# Stepwise changes to a minibinder against a MarR family regulator

The target is a DNA-binding MarR family transcriptional regulator from Actinomycetota.

Target sequence, possibly a single domain: MSASPRDHIPEHLLDALVQTAFEVIGVVSRVAAENDLSLTQLRVLAILRDREPTMSELAAHLGVDRSSVSGLIDRANQRGLVTRVRDTADRRSARVGLTPAGQELAGAGAAAIRDGIAPLLADLDEGERVRLAELLDAVLGGRR

Starting minibinder: GFEELEKLAFELLKDDPELGDWVDYVIWVAKNGEENISEVSLEELEIIKEFLEEAKEENAGNEKIVALLQKLIDQVKELIIKKSQ

Computed backbone of the complex, before any changes:
Amino acid sequence: MSASPRDHIPEHLLDALVQTAFEVIGVVSRVAAENDLSLTQLRVLAILRDREPTMSELAAHLGVDRSSVSGLIDRANQRGLVTRVRDTADRRSARVGLTPAGQELAGAGAAAIRDGIAPLLADLDEGERVRLAELLDAVLGGRR
Amino acid sequence: GFEELEKLAFELLKDDPELGDWVDYVIWVAKNGEENISEVSLEELEIIKEFLEEAKEENAGNEKIVALLQKLIDQVKELIIKKSQ
Repeated sequence: MSASPRDHIPEHLLDALVQTAFEVIGVVSRVAAENDLSLTQLRVLAILRDREPTMSELAAHLGVDRSSVSGLIDRANQRGLVTRVRDTADRRSARVGLTPAGQELAGAGAAAIRDGIAPLLADLDEGERVRLAELLDAVLGGRR
Repeated sequence: GFEELEKLAFELLKDDPELGDWVDYVIWVAKNGEENISEVSLEELEIIKEFLEEAKEENAGNEKIVALLQKLIDQVKELIIKKSQ
């Protein structure tokens, strides 16, 4: 009987995963710094590209308390990148969204991150990149 | 000021995230209006005041929340007066 894959985690897989994570964090951190943003602020802009969460939803997603998120949003608002909006469908509900300038910066940031990550994948052919994406999806699929 | 009001709202409403998030929005609108009255509309201020009064009635059993909401109502009323001048 073959052993379960979960019984054996090769040392080199663990090392490679951790090292890859540091390379990606380095790219993202550099892009944030080039735009005078903290890593957390850039992450917030990325989240807001796809949705307009409440402050409480955003805090839960980031794993921080709401007062910390409020401060981040106030700083981003002062730069004209985000704003708070009242929900038109629920007039007692407020959300956070990107301004047009925030959308432009978030898009430029995403492009810069893509460009910075591309060298990490340079030695993989197209089929290998597709397979890597499938494996990463499997790794992440049980997370929220 | 508004900093104290924000801290009070956070403490009193941490177990009511929907009201807490909305109160944060109200405080943000009030701050913008105090800094520059042209940043807020009379219509938005009137809508906010109406909803604050409703929230106060809905929370009548909690004196601290009622006091917070009344302070916000008073701030919004001042802005309505400024906007109407």

All structures and binding outcomes here are computed predictions, and none comes from an experiment.

1. Introduced into helix 2 of the starting binder, D21T impairs predicted binding. A carboxylate gives way to a neutral, β-branched side chain. Neither version docks reliably on the target, so there are no trustworthy contacts to explain the loss, and the starting design remains the incumbent, the best so far.

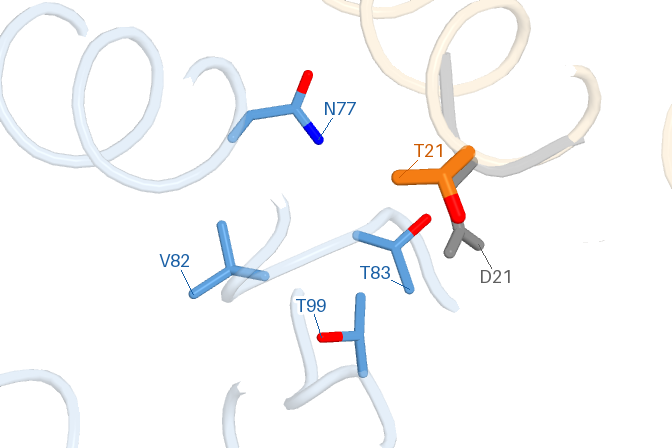
D21T near target Asn77, Val82, Thr83 and Thr99, with the old binder laid onto the new pose, the old side chain in gray, the new one in orange and target residues in blue. Only one of the repeated predictions is pictured each time, with dashes for its possible hydrogen bonds; the discussion ignores those that don't recur across predictions.

2. The consequence of D24N, also in helix 2, is a loss in modelled binding. Asparagine keeps the size and shape of aspartate but drops its charge. That hints that the charge matters, although the binder's placement is too uncertain to assign it a partner.

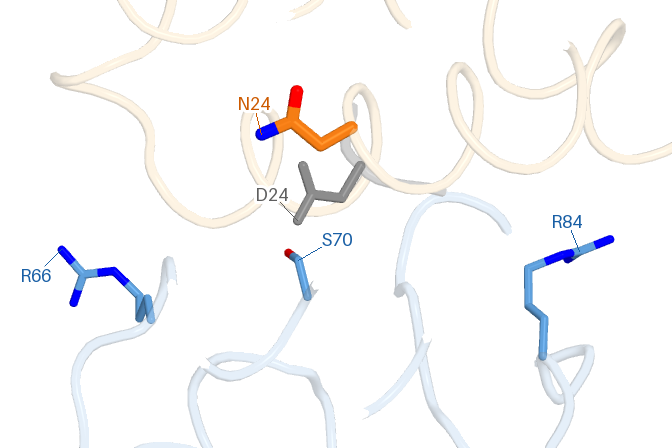
D24N, shown with target Arg66, Ser70 and Arg84.

3. Carrying D24K and I47L, the binder is predicted to bind worse than the incumbent. The first change reverses a charge on helix 2, and the second moves the branch point of a hydrophobic side chain on helix 3. We have no dependable complex and cannot apportion the loss between them.

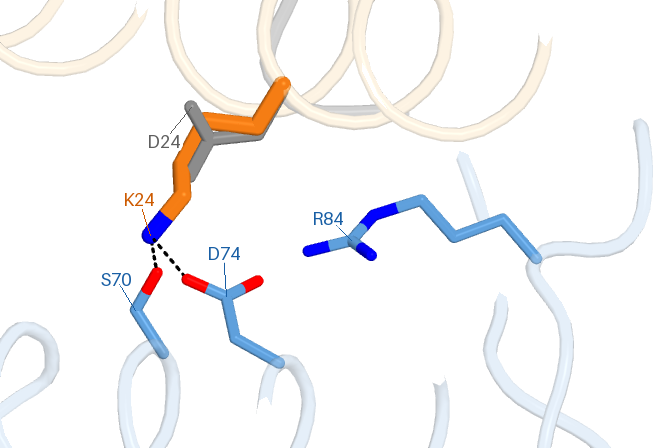
D24K near target Ser70, Asp74 and Arg84, with the old binder superposed on the new pose.

4. Variant D21Y gives a drop in predicted affinity. A large aromatic ring and a small threonine have now both fallen short of aspartate at this helix 2 position. Each removes a negative charge, which may be the common cause, but the docking is still unresolved.

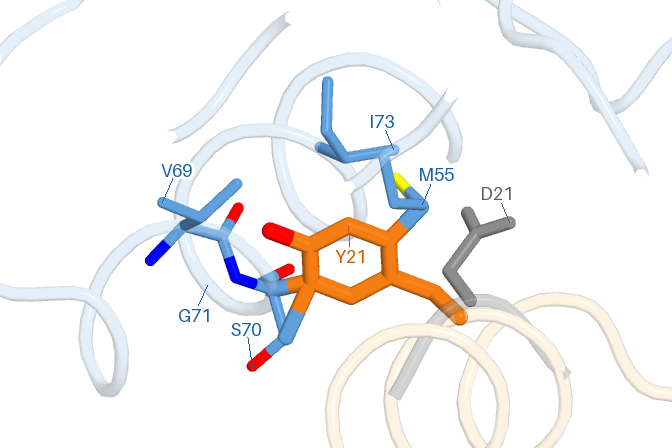
D21Y near target Met55, Val69, Ser70, Gly71 and Ile73, with the old binder superposed on the new pose.

5. Introduced together, E18A and L19E weaken computed binding. In effect, an acid moves one position along helix 2 and a leucine is lost. That could disturb the binder's own packing, but without a settled pose this is conjecture, and neither change is kept.

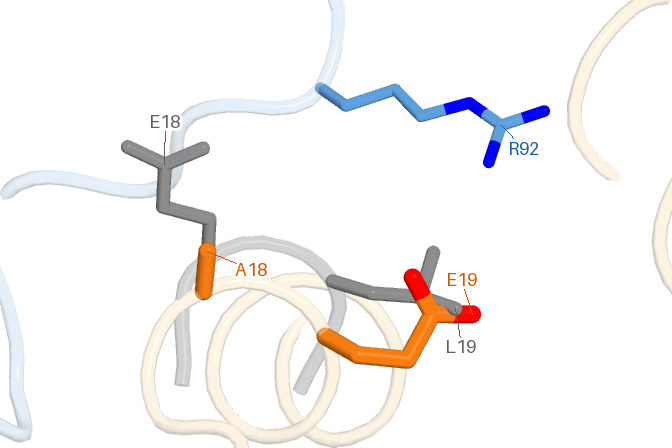
E18A and L19E, shown with target Arg92.

6. For Y25N, the predicted result is poorer binding. The middle of helix 2 trades a broad aromatic surface for a short amide that is generally less comfortable in a helix. The models do not place the binder well enough to say which property counts.

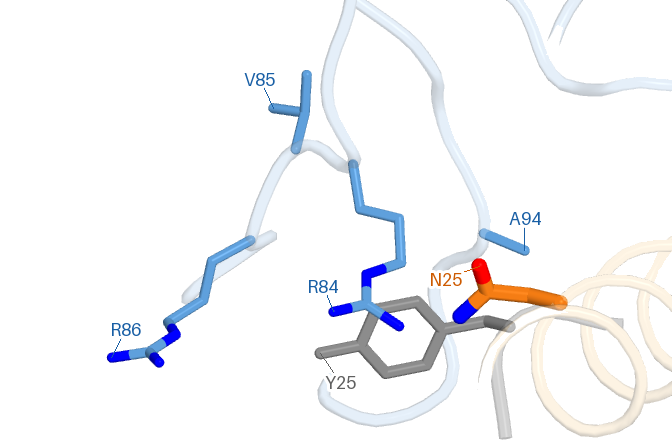
Y25N, shown with target Arg84, Val85, Arg86 and Ala94.

7. With W28Q, the binder is expected to bind less well than the incumbent. One turn further along helix 2, glutamine can still donate a hydrogen bond but lacks the flat face of the indole. Again the orientation on the target is undetermined, so contacts offer no explanation.

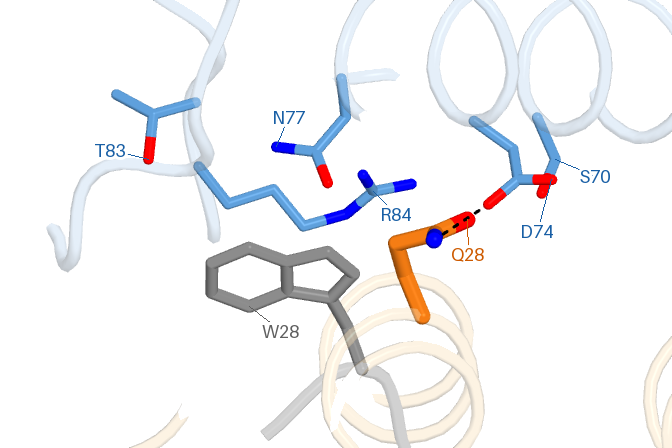
W28Q, shown with target Ser70, Asp74, Asn77, Thr83 and Arg84.

8. Variant K31S lowers predicted affinity. A long, positively charged side chain near the end of helix 2 becomes a small hydroxyl-bearing one. Neither form yields a complex we can interpret, and the starting design is still the incumbent.

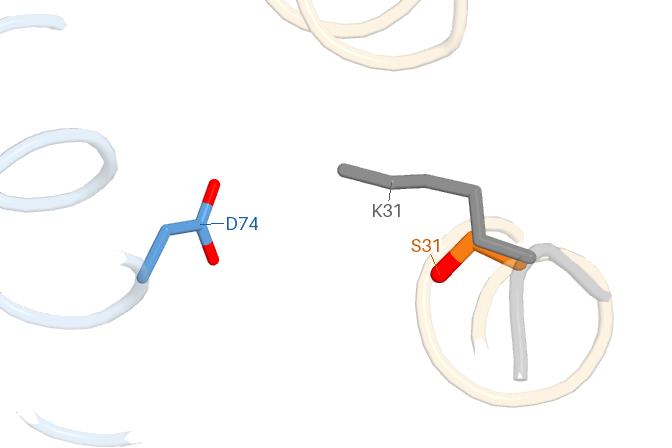
K31S, shown with target Asp74.

9. Placed at the start of helix 2, P17D greatly improves predicted binding. The binder now adopts a well-defined pose, in which its Asp17 rests against target Ser56 and forms a salt bridge with target Arg66. The acid plausibly anchors this end of the helix to the arginine. Removing the proline ring may also let the backbone adjust, and the two effects cannot be separated here. This design becomes the incumbent.

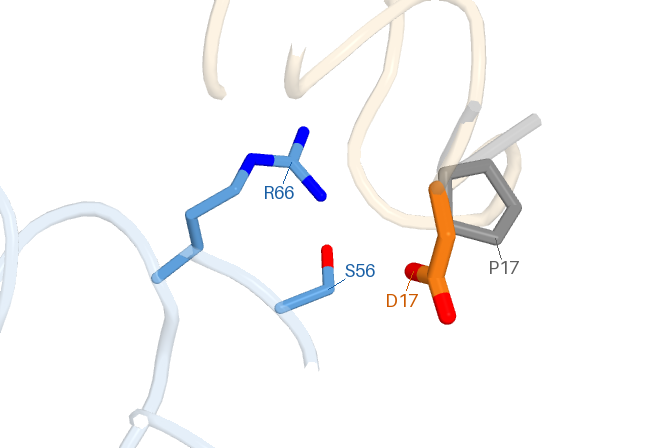
P17D, shown with target Ser56 and Arg66.

10. The effect of E6K, in helix 1, is a gain in modelled binding. Binder Glu6 sits close to target Asp74, acid against acid, whereas Lys6 makes a salt bridge with that aspartate and a hydrogen bond to target Ser70. There are costs, since the lysine lies near the positive charge of target Arg84 and binder Lys31 gives up its own bridge to target Asp74. Turning a repulsion into an attraction apparently outweighs them, and E6K is carried forward with P17D.

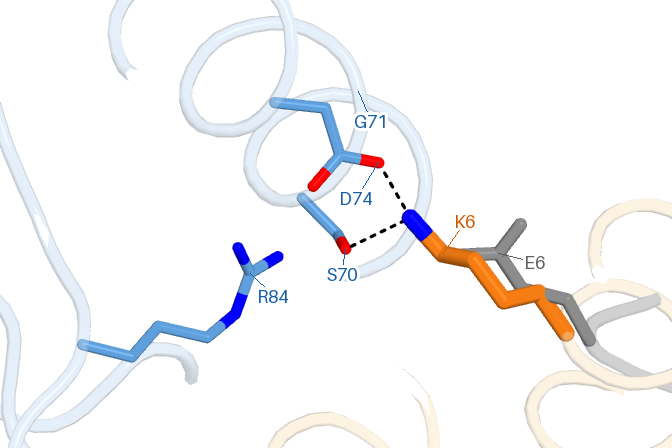
E6K, shown with target Ser70, Gly71, Asp74 and Arg84.

11. Carrying E18K and N32Q, at opposite ends of helix 2, the binder is predicted to bind better than the incumbent. Binder Glu18 only grazes Arg92 in a target loop, while Lys18 forms a salt bridge with Asp90 of that loop. Binder Asn32 has no persistent partner, and Gln32 just reaches target Asn77. Binder Trp22 also gains packing against target Ser93. The new ion pair is a plausible contributor, but the changes arrive together and neither can be credited alone. Both pass into the new incumbent.

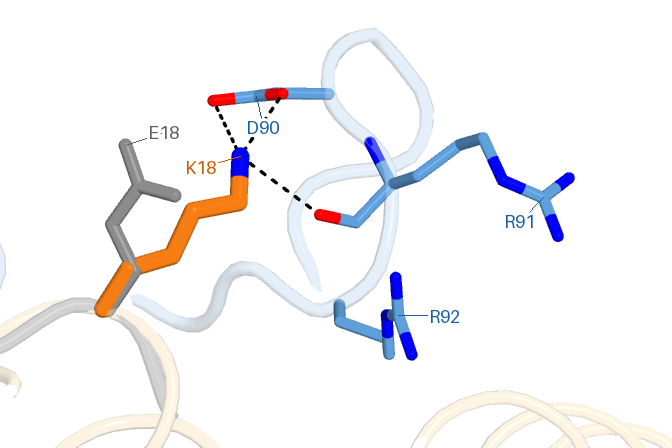
E18K, shown with target Asp90, Arg91 and Arg92.

12. Variant D24N, now made on this incumbent, gives a large loss of predicted affinity. In mid-helix 2, binder Asp24 hydrogen-bonds to target Ser70 and forms a salt bridge with Arg84 on a target strand. Asn24 hydrogen-bonds to both but cannot make the ion pair. Next door, binder Tyr25 comes away from target Val85 and Arg86, and relief of the like-charge approach between binder Lys6 and target Arg84 does not compensate. The likely requirement is the negative charge itself, a reading that also fits steps 2 and 3. The aspartate stays.

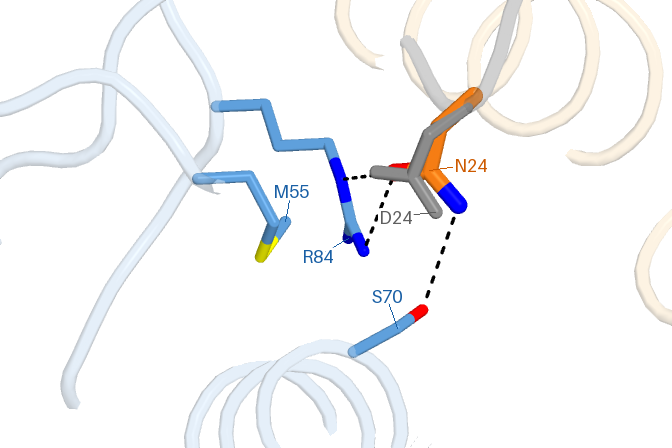
D24N, shown with target Met55, Ser70 and Arg84.

13. Introduced as a pair, F10P and E44D impair computed binding. On helix 1, binder Phe10 lies across Arg66, Ser67 and Ser70 of a target helix, of which Pro10 retains only Ser67. On helix 3, binder Glu44 both packs and pairs its charge with target Arg86, while the shorter Asp44 holds no lasting contact. Helix 2 loses packing too, as binder Asp21, Trp22 and Tyr25 part from target Met55, Ser93 and Val85, respectively. Proline may distort its helix and aspartate may lack the reach, but their shares of the loss are unknown. Both changes are dropped.

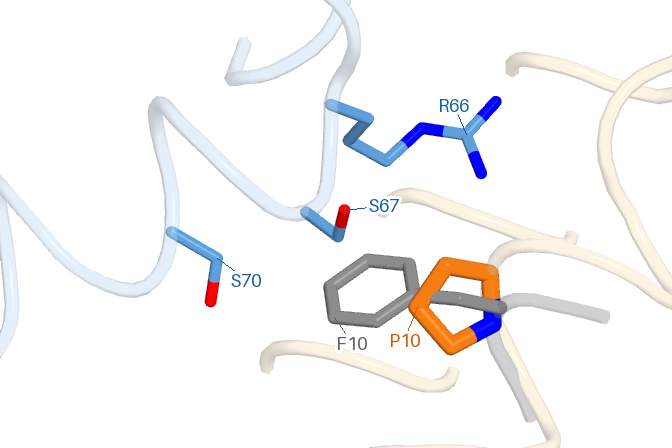
F10P, shown with target Arg66, Ser67 and Ser70.

14. For E58Y, in helix 3, the modelled consequence is weaker binding. Binder Glu58 forms a salt bridge with Arg92 in the target loop, and Tyr58 finds no stable partner. Tyrosine can stack on arginine in principle, but here it seems to surrender the ion pair and gain nothing. The incumbent keeps its glutamate.

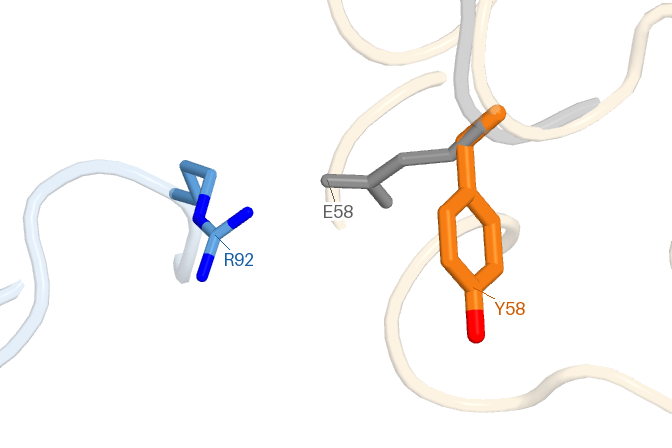
E58Y, shown with target Arg92.

15. With W28Y, the binder is expected to bind about as well as the incumbent. On helix 2, binder Trp28 hydrogen-bonds to target Asn77 and lies against both that residue and target Arg84. Tyr28 keeps the hydrogen bond and the arginine contact, and exchanges the packing on the asparagine for a hydrogen bond to target Thr83. Since glutamine fares worse in step 7, albeit in the starting design, the position seems to suit an aromatic ring bearing a polar group. The incumbent is unchanged.

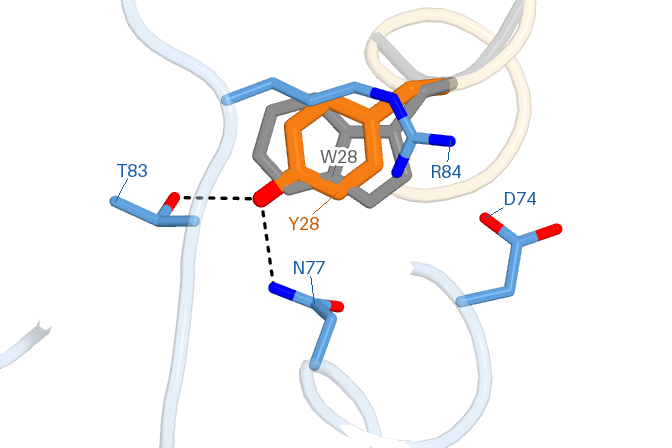
W28Y, shown with target Asp74, Asn77, Thr83 and Arg84.

16. Variant K18F loses predicted affinity. Binder Lys18, early in helix 2, bridges to target Asp90, whereas Phe18 leans on target Arg92, and binder Trp22 loses its contact with target Ser93. This undoes interactions gained in step 11 and suggests that the loop is better served from here by a positive charge than by a nonpolar ring. It does not tell us what N32Q contributes. The lysine is retained.

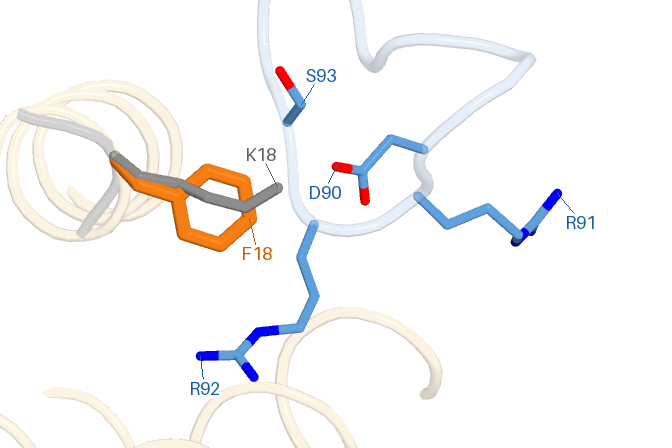
K18F, shown with target Asp90, Arg91, Arg92 and Ser93.

17. Made together, Y25Q and F51L severely impair predicted binding. Binder Tyr25, on helix 2, covers Arg84, Val85, Arg86 and Ala94 on the target's strands, of which Gln25 keeps only Ala94. Binder Phe51, on helix 3, lies against target Arg91 and Arg92, and Leu51 reaches only the former. Binder Asp24 also loses its salt bridge to target Arg84, and binder Trp22 leaves target Ser93. In return, binder Asp24 meets target Met55, binder Trp28 meets target Ile73 and Thr83, and binder Lys6 is no longer close to target Arg84. The pattern suggests that the interface shifts when the rings are gone, though neither change is isolated here. The incumbent stands.

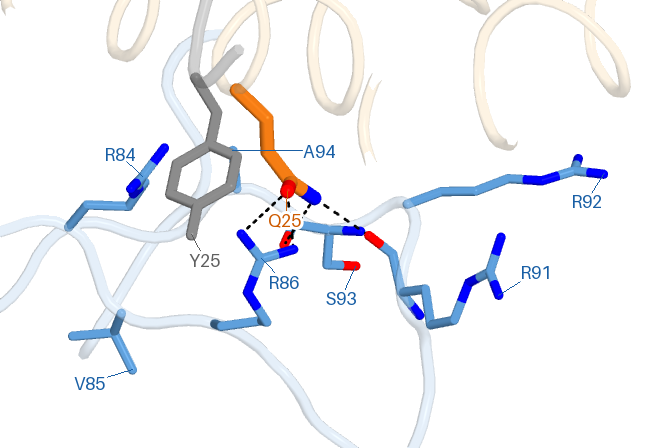
Y25Q, shown with target Arg84, Val85, Arg86, Arg91, Arg92, Ser93 and Ala94.

The best design overall is that of step 11, carrying E6K, P17D, E18K and N32Q. Its interface is modelled with confidence, and it is predicted to bind far better than the starting binder.

Final sequence: GFEELKKLAFELLKDDDKLGDWVDYVIWVAKQGEENISEVSLEELEIIKEFLEEAKEENAGNEKIVALLQKLIDQVKELIIKKSQ

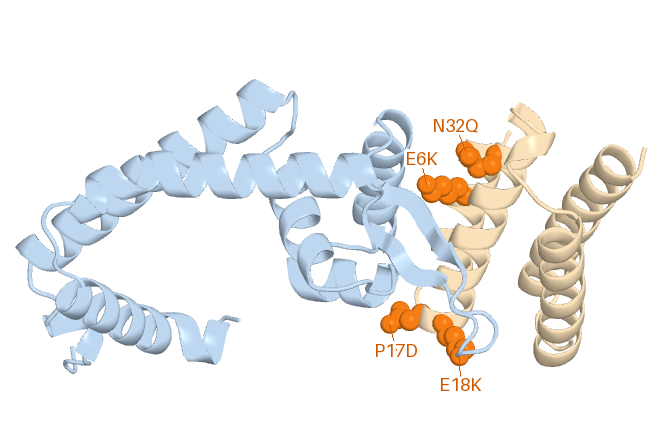
The whole final complex, with the target in pale blue, the binder in pale orange and the side chains that differ from the start as orange spheres.

Against this arginine-rich surface, the predictions favor matched charges interleaved with aromatic rings, centered on the binder's helix 2. They favor aspartates at binder positions 17 and 21, facing target Ser56 and Arg66, and at 24, facing target Ser70 and Arg84. The evidence is strongest at 17 and 24, where single changes have large effects. On helix 3, binder Glu44 and Glu58 reach target Arg86 and Arg92, respectively. Where the target presents acids, at Asp74 and Asp90, lysines at binder positions 6 and 18 are preferred.

Much of the modelled packing comes from binder Phe10 on the target helix, Tyr25 on the strands, Trp22 and Phe51 on the loop, and Trp28 against target Asn77 and Arg84, where tyrosine serves about equally well. The two phenylalanines are changed only in pairs with other positions, and binder Trp22 never, so their individual importance is less certain. The predictions argue against neutralizing the interface acids and against trading a salt bridge for an aromatic ring. More tentatively, they disfavor replacing the existing rings with smaller side chains, shortening binder Glu44, or putting proline within helix 1.